# Side-chain swaps in a minibinder against a Thermus protein

A tyrosine lies amid leucines and charged residues on the helical surface of the target, a chemoreceptor zinc-binding domain-containing protein from Thermus. All structures and binding effects described here are computed, and none is measured in a laboratory.

Target sequence: MLEAIVLAHLRYLENVERFMEGGPEPALTPPTECSLGRWLAGEGRGAYGHLPAFQEVVSLHERFHSLTAEAVSLKQEGKEAEARERMNEAYRLFGRIEHLLLRLDEERL

Starting binder: SRAEKIEEIARLYARNPDPKHLELMRHIQKYARRGSSDGRDDMLDALIDFLIAVQERSLARNA

Backbone model:
């Protein structure tokens, strides 16, 4: 379950990174439409919505999508260093999200 | 260490192969070959911890 969510976001990050490296423009999924966003609004909220870590995932996930969108926009403007800075922070946030998802999953089991 | 954890992932996979775990292993390998001076290192270490934990839970459910 959580494996599929993490894999989908790793593929999303690869698409954005390809663009940073000169590849085609990626499709930027809104935070409400990606697999994690749908899980947070549905099954995840039902199971974990009472936990403080759940709200932190919601917040970091919204920030994650904002950072990748900013990186794409900055790259399109030719602002390479600023785009890279946004991507670096996005990677750090997703690492934090991975740990939080693991904590939530431990508490259910 | 990171290297020890990656070896543990391989051992855990051999005990309970799963296509999603293999795909995660492929991502880990790709990120491990990148440089270590940016946010991808933090994500890599978190991904390694994530995979070990889900592998261990999968084995516990099958025990």
């Amino acid at each position: 379950m959580l494996e599929a969510i993490v894999l989908a976001h790793l593929r999303y990050l690869e698409n954005v990174e390809r663009f940073m490296e000169g590849g085609p423009e990626p499709a930027l999924t809104p935070p409400t439409e990606c697999s994690l966003g749908r899980w947070l609004a549905g099954e995840g909220r039902g199971a974990y919505g009472h936990l403080p870590a759940f709200q932190e995932v919601v917040s970091l996930h919204e920030r994650f999508h904002s950072l990748t969108a900013e990186a794409v926009s900055l790259k399109q403007e030719g602002k390479e260093a600023e785009a890279r800075e946004r991507m670096n922070e996005a990677y750090r946030l997703f690492g934090r999200i991975e740990h939080l998802l693991l904590r939530l999953d431990e508490e259910r089991l | 260490s990171r290297a020890e954890k990656i070896e543990e992932i391989a051992r855990l996979y051999a005990r309970n192969p799963d296509p999603k775990h293999l795909e995660l292993m492929r991502h880990i390998q790709k990120y491990a070959r990148r440089g270590s001076s940016d946010g991808r290192d933090d994500m890599l270490d978190a991904l390694i911890d994530f995979l070990i934990a889900v592998q261990e839970r999968s084995l516990a459910r099958n025990a």

The 63-residue binder lays helix 2 along the target's Glu3, Leu7, Leu10 and Glu14, and helix 3 along the stretch from that tyrosine, Tyr91, to Leu109. Each candidate makes several swaps in the working design, the best binder so far. Swapped residues are always the binder's, and their contact partners the target's.

1. Computed for leucine 24 to isoleucine, arginine 40 to proline, aspartate 42 to glutamine and leucine 47 to valine: weaker binding. Positions 40 and 42 give up salt bridges to the target's Glu17 and Arg92, and the shorter Val47 no longer reaches Leu10. Any of these losses could contribute.

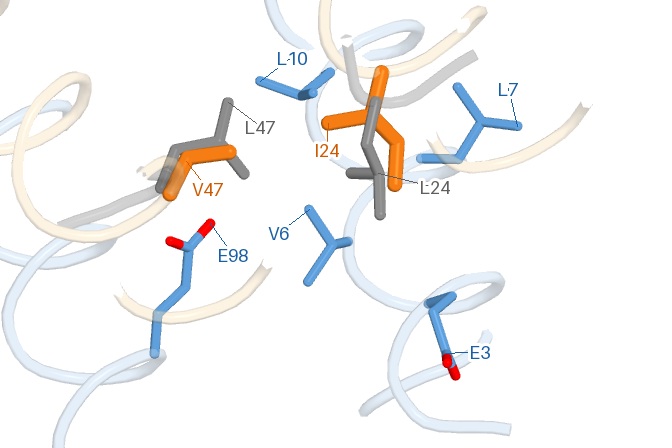
Leucine 24 to isoleucine and leucine 47 to valine, old side chains gray and new orange, with target Leu7, Leu10 and Glu98 in blue. Throughout, dashed lines are the polar contacts of just the one model drawn; only those that persist from model to model count as bonds in the text.

2. Swapping glutamate 23 to leucine, lysine 30 to histidine, leucine 47 to tyrosine and valine 54 to lysine is likely very detrimental to binding. Positions 23 and 30 lose salt bridges to the target's Arg11 and Glu14. Lys54 pairs with Asp105, apparently without making up for the loosened helix 2.

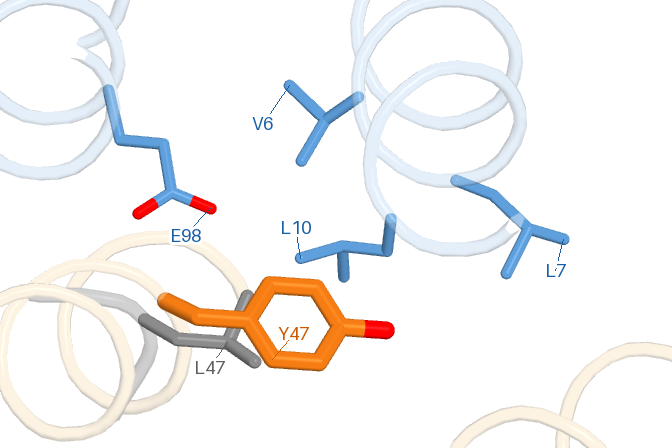
Leucine 47 to tyrosine, near target Val6, Leu10 and Glu98.

3. The candidate with tyrosine 31 to methionine, arginine 40 to leucine, aspartate 49 to tyrosine and arginine 57 to leucine is predicted to bind far more loosely. Uncharged leucines cannot keep the arginines' salt bridges to the target's Glu17 and Asp105, and Tyr49 trades a hydrogen bond to His99 for packing.

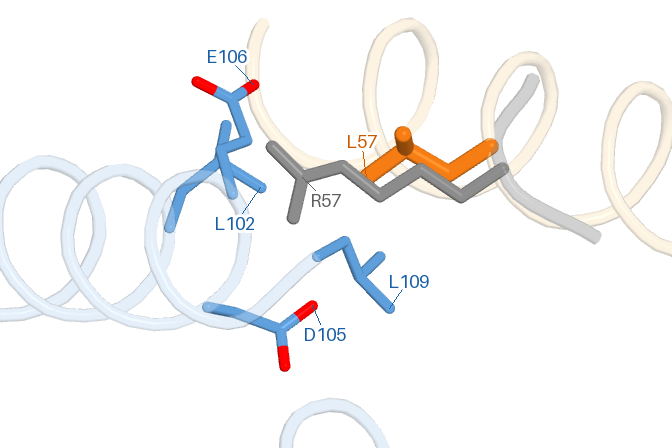
Arginine 57 to leucine, near target Asp105, Glu106 and Leu109.

4. Computed against the working design, lysine 20 to methionine, histidine 27 to leucine, glycine 39 to threonine and methionine 43 to asparagine come out negative for binding. Met43 nestles among the target's Leu10, Leu13, Tyr91 and Phe94, whereas polar Asn43 keeps only Tyr91, probably leaving that hydrophobic patch underfilled. Leu27 also forfeits a hydrogen bond to Glu14.

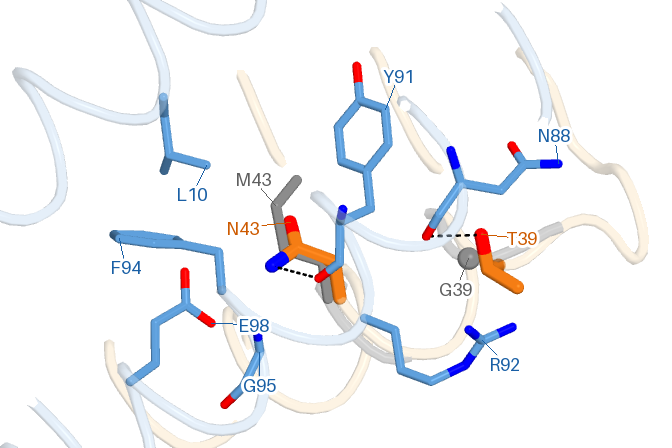
Methionine 43 to asparagine and glycine 39 to threonine, near target Tyr91, Arg92 and Phe94.

5. Computed for lysine 20 to leucine, histidine 27 to arginine and glutamate 56 to arginine: tighter binding. Arg27 turns a hydrogen bond with the target's Glu14 into a salt bridge and adds packing against Leu7, plausibly outweighing its closeness to the like-charged Arg11. Leu20 rests on Glu3 and Ala4, and Arg56 has no lasting partner. No swap is tested alone, and all three enter the working design.

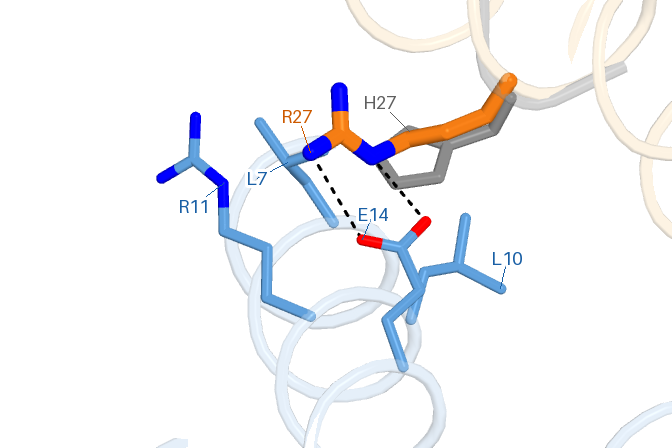
Histidine 27 to arginine, near target Leu7, Arg11 and Glu14.

6. Swapping methionine 43 to tryptophan, phenylalanine 50 to tryptophan and alanine 53 to methionine is likely detrimental to binding. Positions 50 and 53 keep their partners, but Trp43 touches only the target's Tyr91. Its rigid rings may not fit where flexible methionine does.

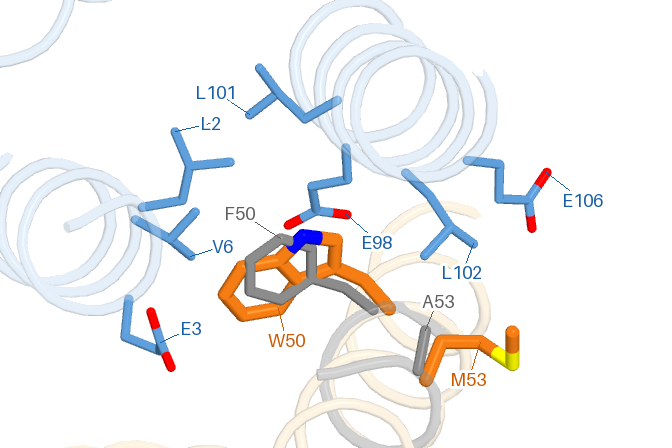
Phenylalanine 50 to tryptophan and alanine 53 to methionine, near target Leu2, Val6 and Leu102.

7. With tyrosine 31 to phenylalanine, arginine 33 to alanine and alanine 53 to serine, the binder is predicted to hold about as tightly as the working design. Phe31 loses a hydrogen bond to the target's Glu14 but gains packing on Tyr91, perhaps an even trade. Ser53 still meets Leu102, and position 33 stays unengaged. The swaps are not kept.

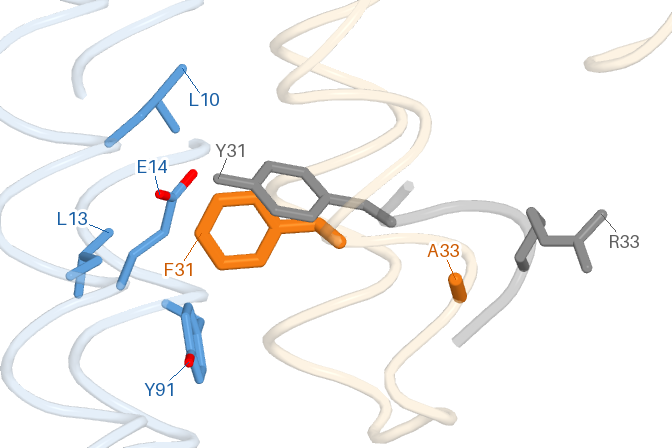
Tyrosine 31 to phenylalanine and arginine 33 to alanine, with target Glu14 and Tyr91.

8. Computed against the working design, arginine 27 to methionine, leucine 47 to phenylalanine and alanine 53 to lysine come out flat and are not adopted. Met27 lacks the salt bridge to the target's Glu14, but still covers Leu7 and Leu10 and brings no positive charge near Arg11, which may compensate. Phe47 extends to Val6.

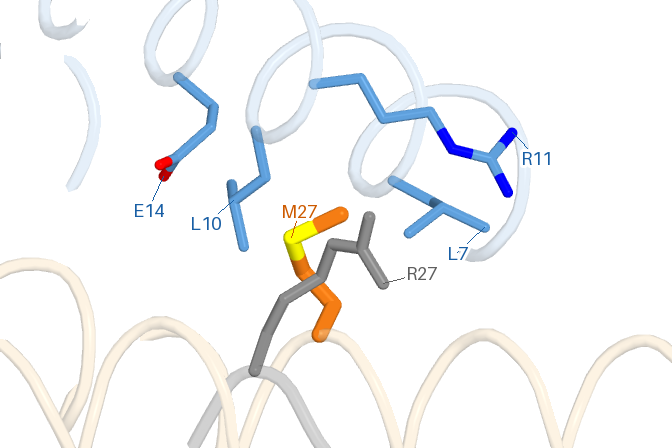
Arginine 27 to methionine, near target Leu7, Leu10 and Arg11.

9. Computed for leucine 24 to alanine, arginine 27 to glycine and phenylalanine 50 to tyrosine: much weaker binding. Ala24 only grazes the target's Leu7, while Gly27 loses arginine's contacts and may destabilize the helix. Tyr50 adds hydrogen bonds to the backbone of Leu2 and Glu3, which does not rescue the candidate.

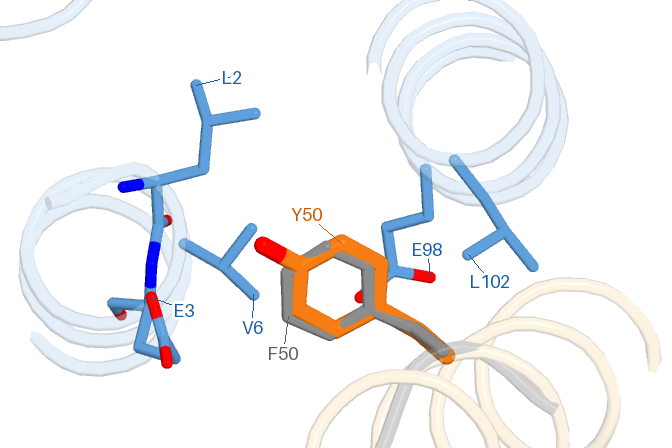
Phenylalanine 50 to tyrosine, near target Leu2, Glu3 and Leu102.

10. Swapping leucine 24 to alanine, arginine 27 to glutamate and aspartate 45 to histidine is likely harmful to binding. Ala24 again sheds packing, and Glu27 sets a negative charge beside the target's Glu14, presumably turning attraction into repulsion. Position 45 has no stable contact either way.

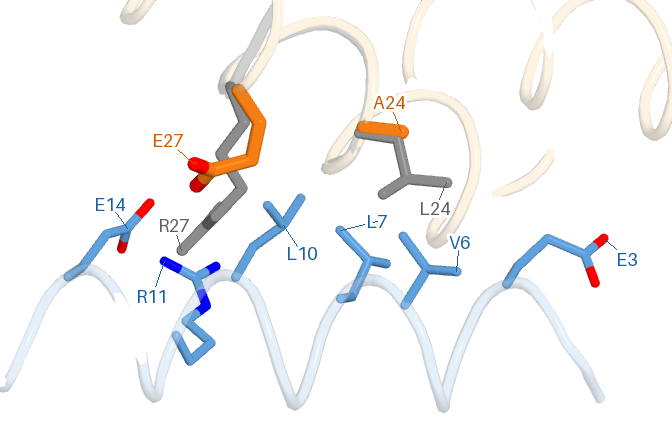
Arginine 27 to glutamate and leucine 24 to alanine, near target Leu7 and Glu14.

11. The candidate with arginine 27 to tyrosine, glycine 39 to asparagine and aspartate 42 to tryptophan is a looser binder in the prediction. All three add packing, but salt bridges to the target's Glu14 and Arg92 vanish, as does the hydrogen bond from binder Asp49 to target His99. Broader contact seems a poor substitute for these polar links.

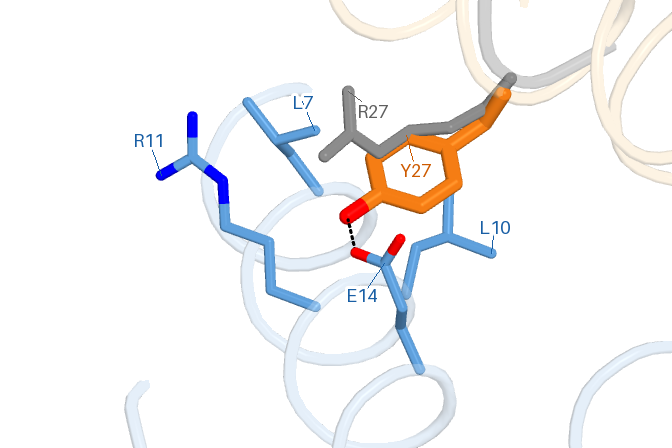
Arginine 27 to tyrosine, near target Leu10, Arg11 and Glu14.

12. Computed against the working design, serine 37 to aspartate, aspartate 42 to alanine and alanine 46 to glycine leave binding about level. Ala42 drops the salt bridge to the target's Arg92, Asp37 merely leans on Asn88, and Gly46 hardly reaches Gly95, Glu98 or His99. The lost contacts appear dispensable here, but the working design stays.

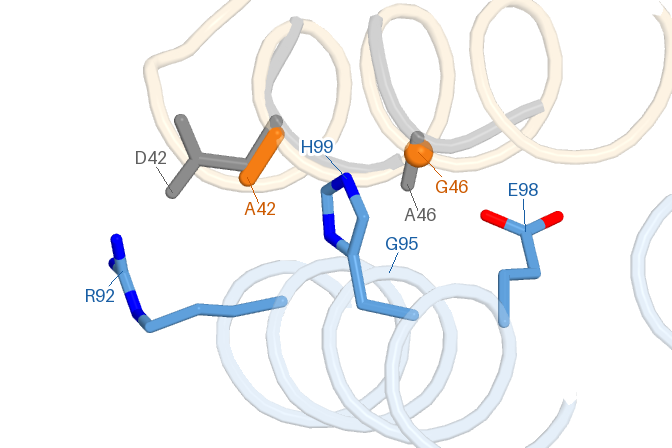
Alanine 46 to glycine and aspartate 42 to alanine, near target Arg92, Gly95 and His99.

13. Computed for lysine 30 to tyrosine, aspartate 42 to leucine and methionine 43 to arginine: much weaker binding. Salt bridges to the target's Glu14 and Arg92 go. Arg43 pairs with Glu98 but abandons Leu13, Phe94 and Gly95, suggesting that a charge suits this nonpolar patch poorly.

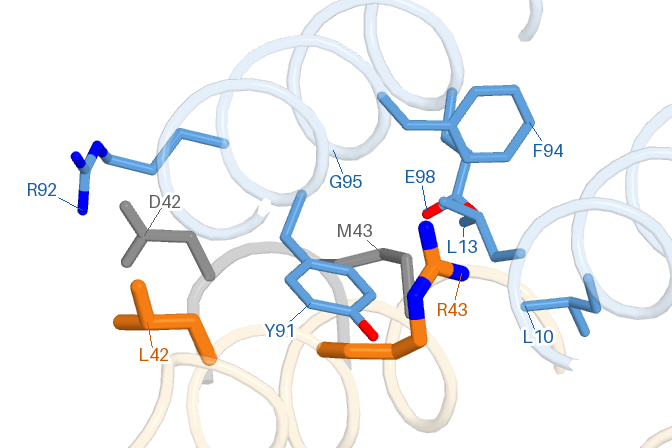
Methionine 43 to arginine and aspartate 42 to leucine, near target Arg92, Phe94 and Glu98.

14. Swapping arginine 27 to methionine, leucine 47 to serine and phenylalanine 50 to asparagine is likely neutral for binding, and nothing is carried forward. Met27 lies against the target's Leu10, Arg11 and Glu14, while Ser47 and Asn50 exchange their packing for hydrogen bonds to Glu98. The contacts do not explain why losing so much hydrophobic packing costs so little.

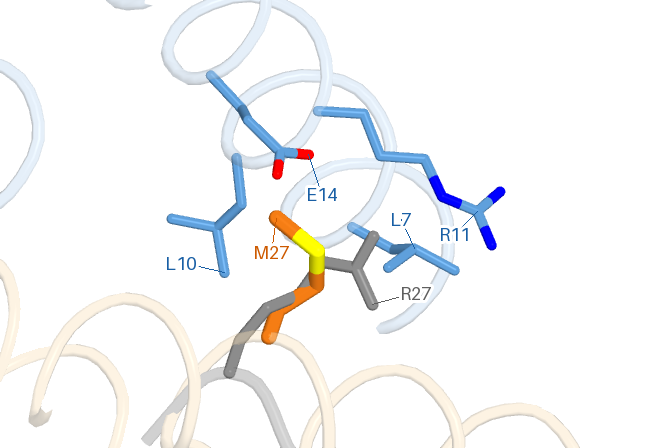
Arginine 27 to methionine, near target Leu10, Arg11 and Glu14.

15. With leucine 20 to tyrosine, methionine 43 to tyrosine, aspartate 45 to serine and arginine 57 to tyrosine, the binder is predicted to hold far more loosely. It cannot be placed reliably on the target, so its new contacts are unknown. Losing Met43's fit and Arg57's salt bridge to Asp105 is a possible cause.

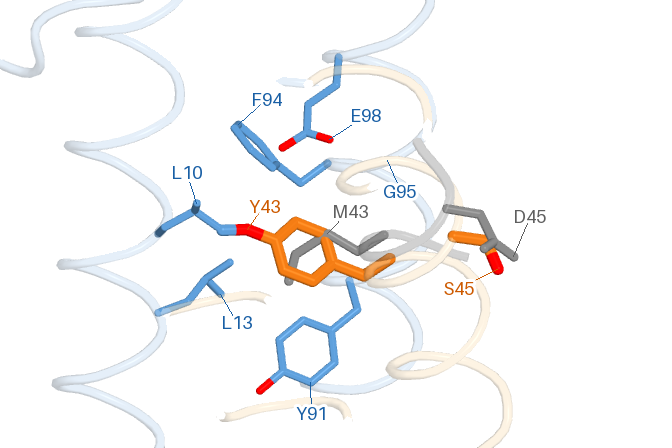
Methionine 43 to tyrosine and aspartate 45 to serine, with target Leu10, Tyr91 and Phe94.

16. Computed against the working design, tyrosine 13 to leucine, aspartate 18 to glutamine, serine 37 to leucine and aspartate 38 to proline come out positive for binding. Direct contacts offer little explanation: positions 13 and 18 have no steady partner, Leu37 loses a hydrogen bond to the target's Asn88, and Pro38 only skims the surface. Proline may stabilize the start of helix 3, and binder Tyr31 shifts its hydrogen bond from target Glu14 to Glu17. All four swaps join the working design.

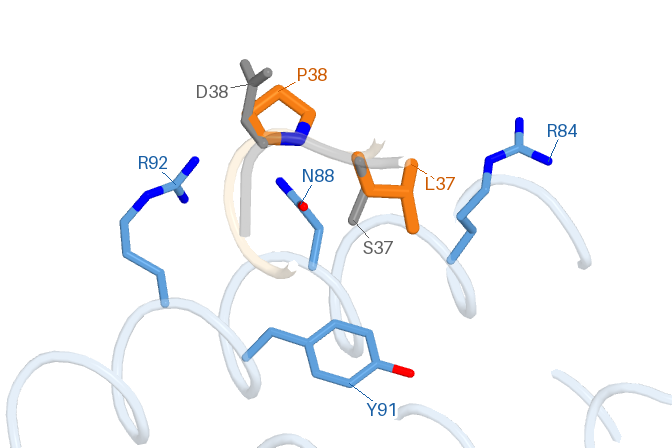
Serine 37 to leucine and aspartate 38 to proline, near target Asn88, Tyr91 and Arg92.

17. Computed for leucine 20 to histidine, arginine 27 to serine, leucine 37 to tyrosine and aspartate 42 to tryptophan: weaker binding. Short Ser27 scarcely meets the target's Leu7 and Leu10, and positions 27 and 42 lose their salt bridges to Glu14 and Arg92. Extra packing by His20 and Tyr37 apparently falls short.

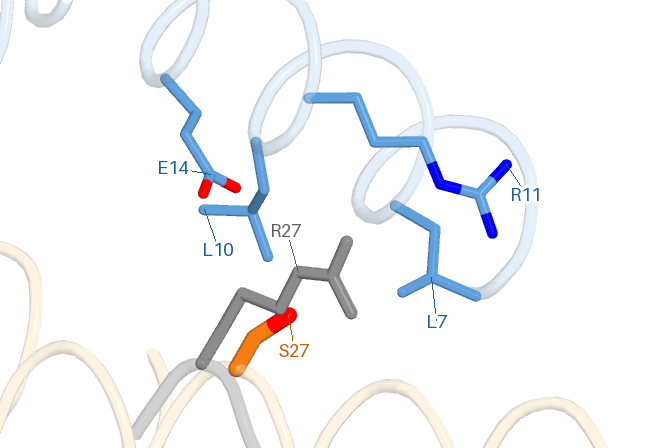
Arginine 27 to serine, near target Leu7, Leu10 and Glu14.

Candidate 16, which includes the swaps of candidate 5, is the best overall. It is predicted to bind more tightly than the start, with a confidently modelled interface.

Final binder: SRAEKIEEIARLLARNPQPLHLELMRRIQKYARRGSLPGRDDMLDALIDFLIAVQRRSLARNA

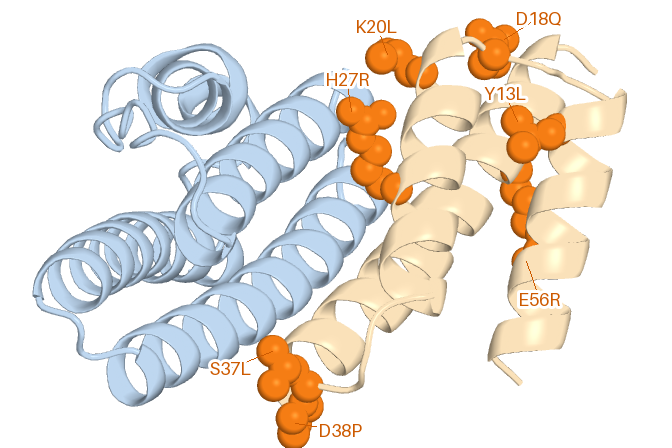
The final complex, with the target pale blue, the binder pale orange and side chains that differ from the start as orange spheres.

Because swaps come in groups, this target's preferences are inferences. The predictions favor flexible, nonpolar methionine at binder position 43, against target Leu10, Leu13, Tyr91 and Phe94. At position 27 they favor a long, unbranched side chain across target Leu10: arginine, which also pairs with Glu14, or methionine. They also favor keeping binder Leu24 on target Leu7, Arg40 beside Tyr91, and the positive Lys30 and Arg57 opposite Glu14 and Asp105. Binder positions 47, 50 and 53 tolerate some substitutions.

The changes to avoid, on these predictions, are aromatic or polar residues at binder position 43, tiny or acidic ones at 27, alanine at 24, and loss of positive charge at 30, 40 or 57.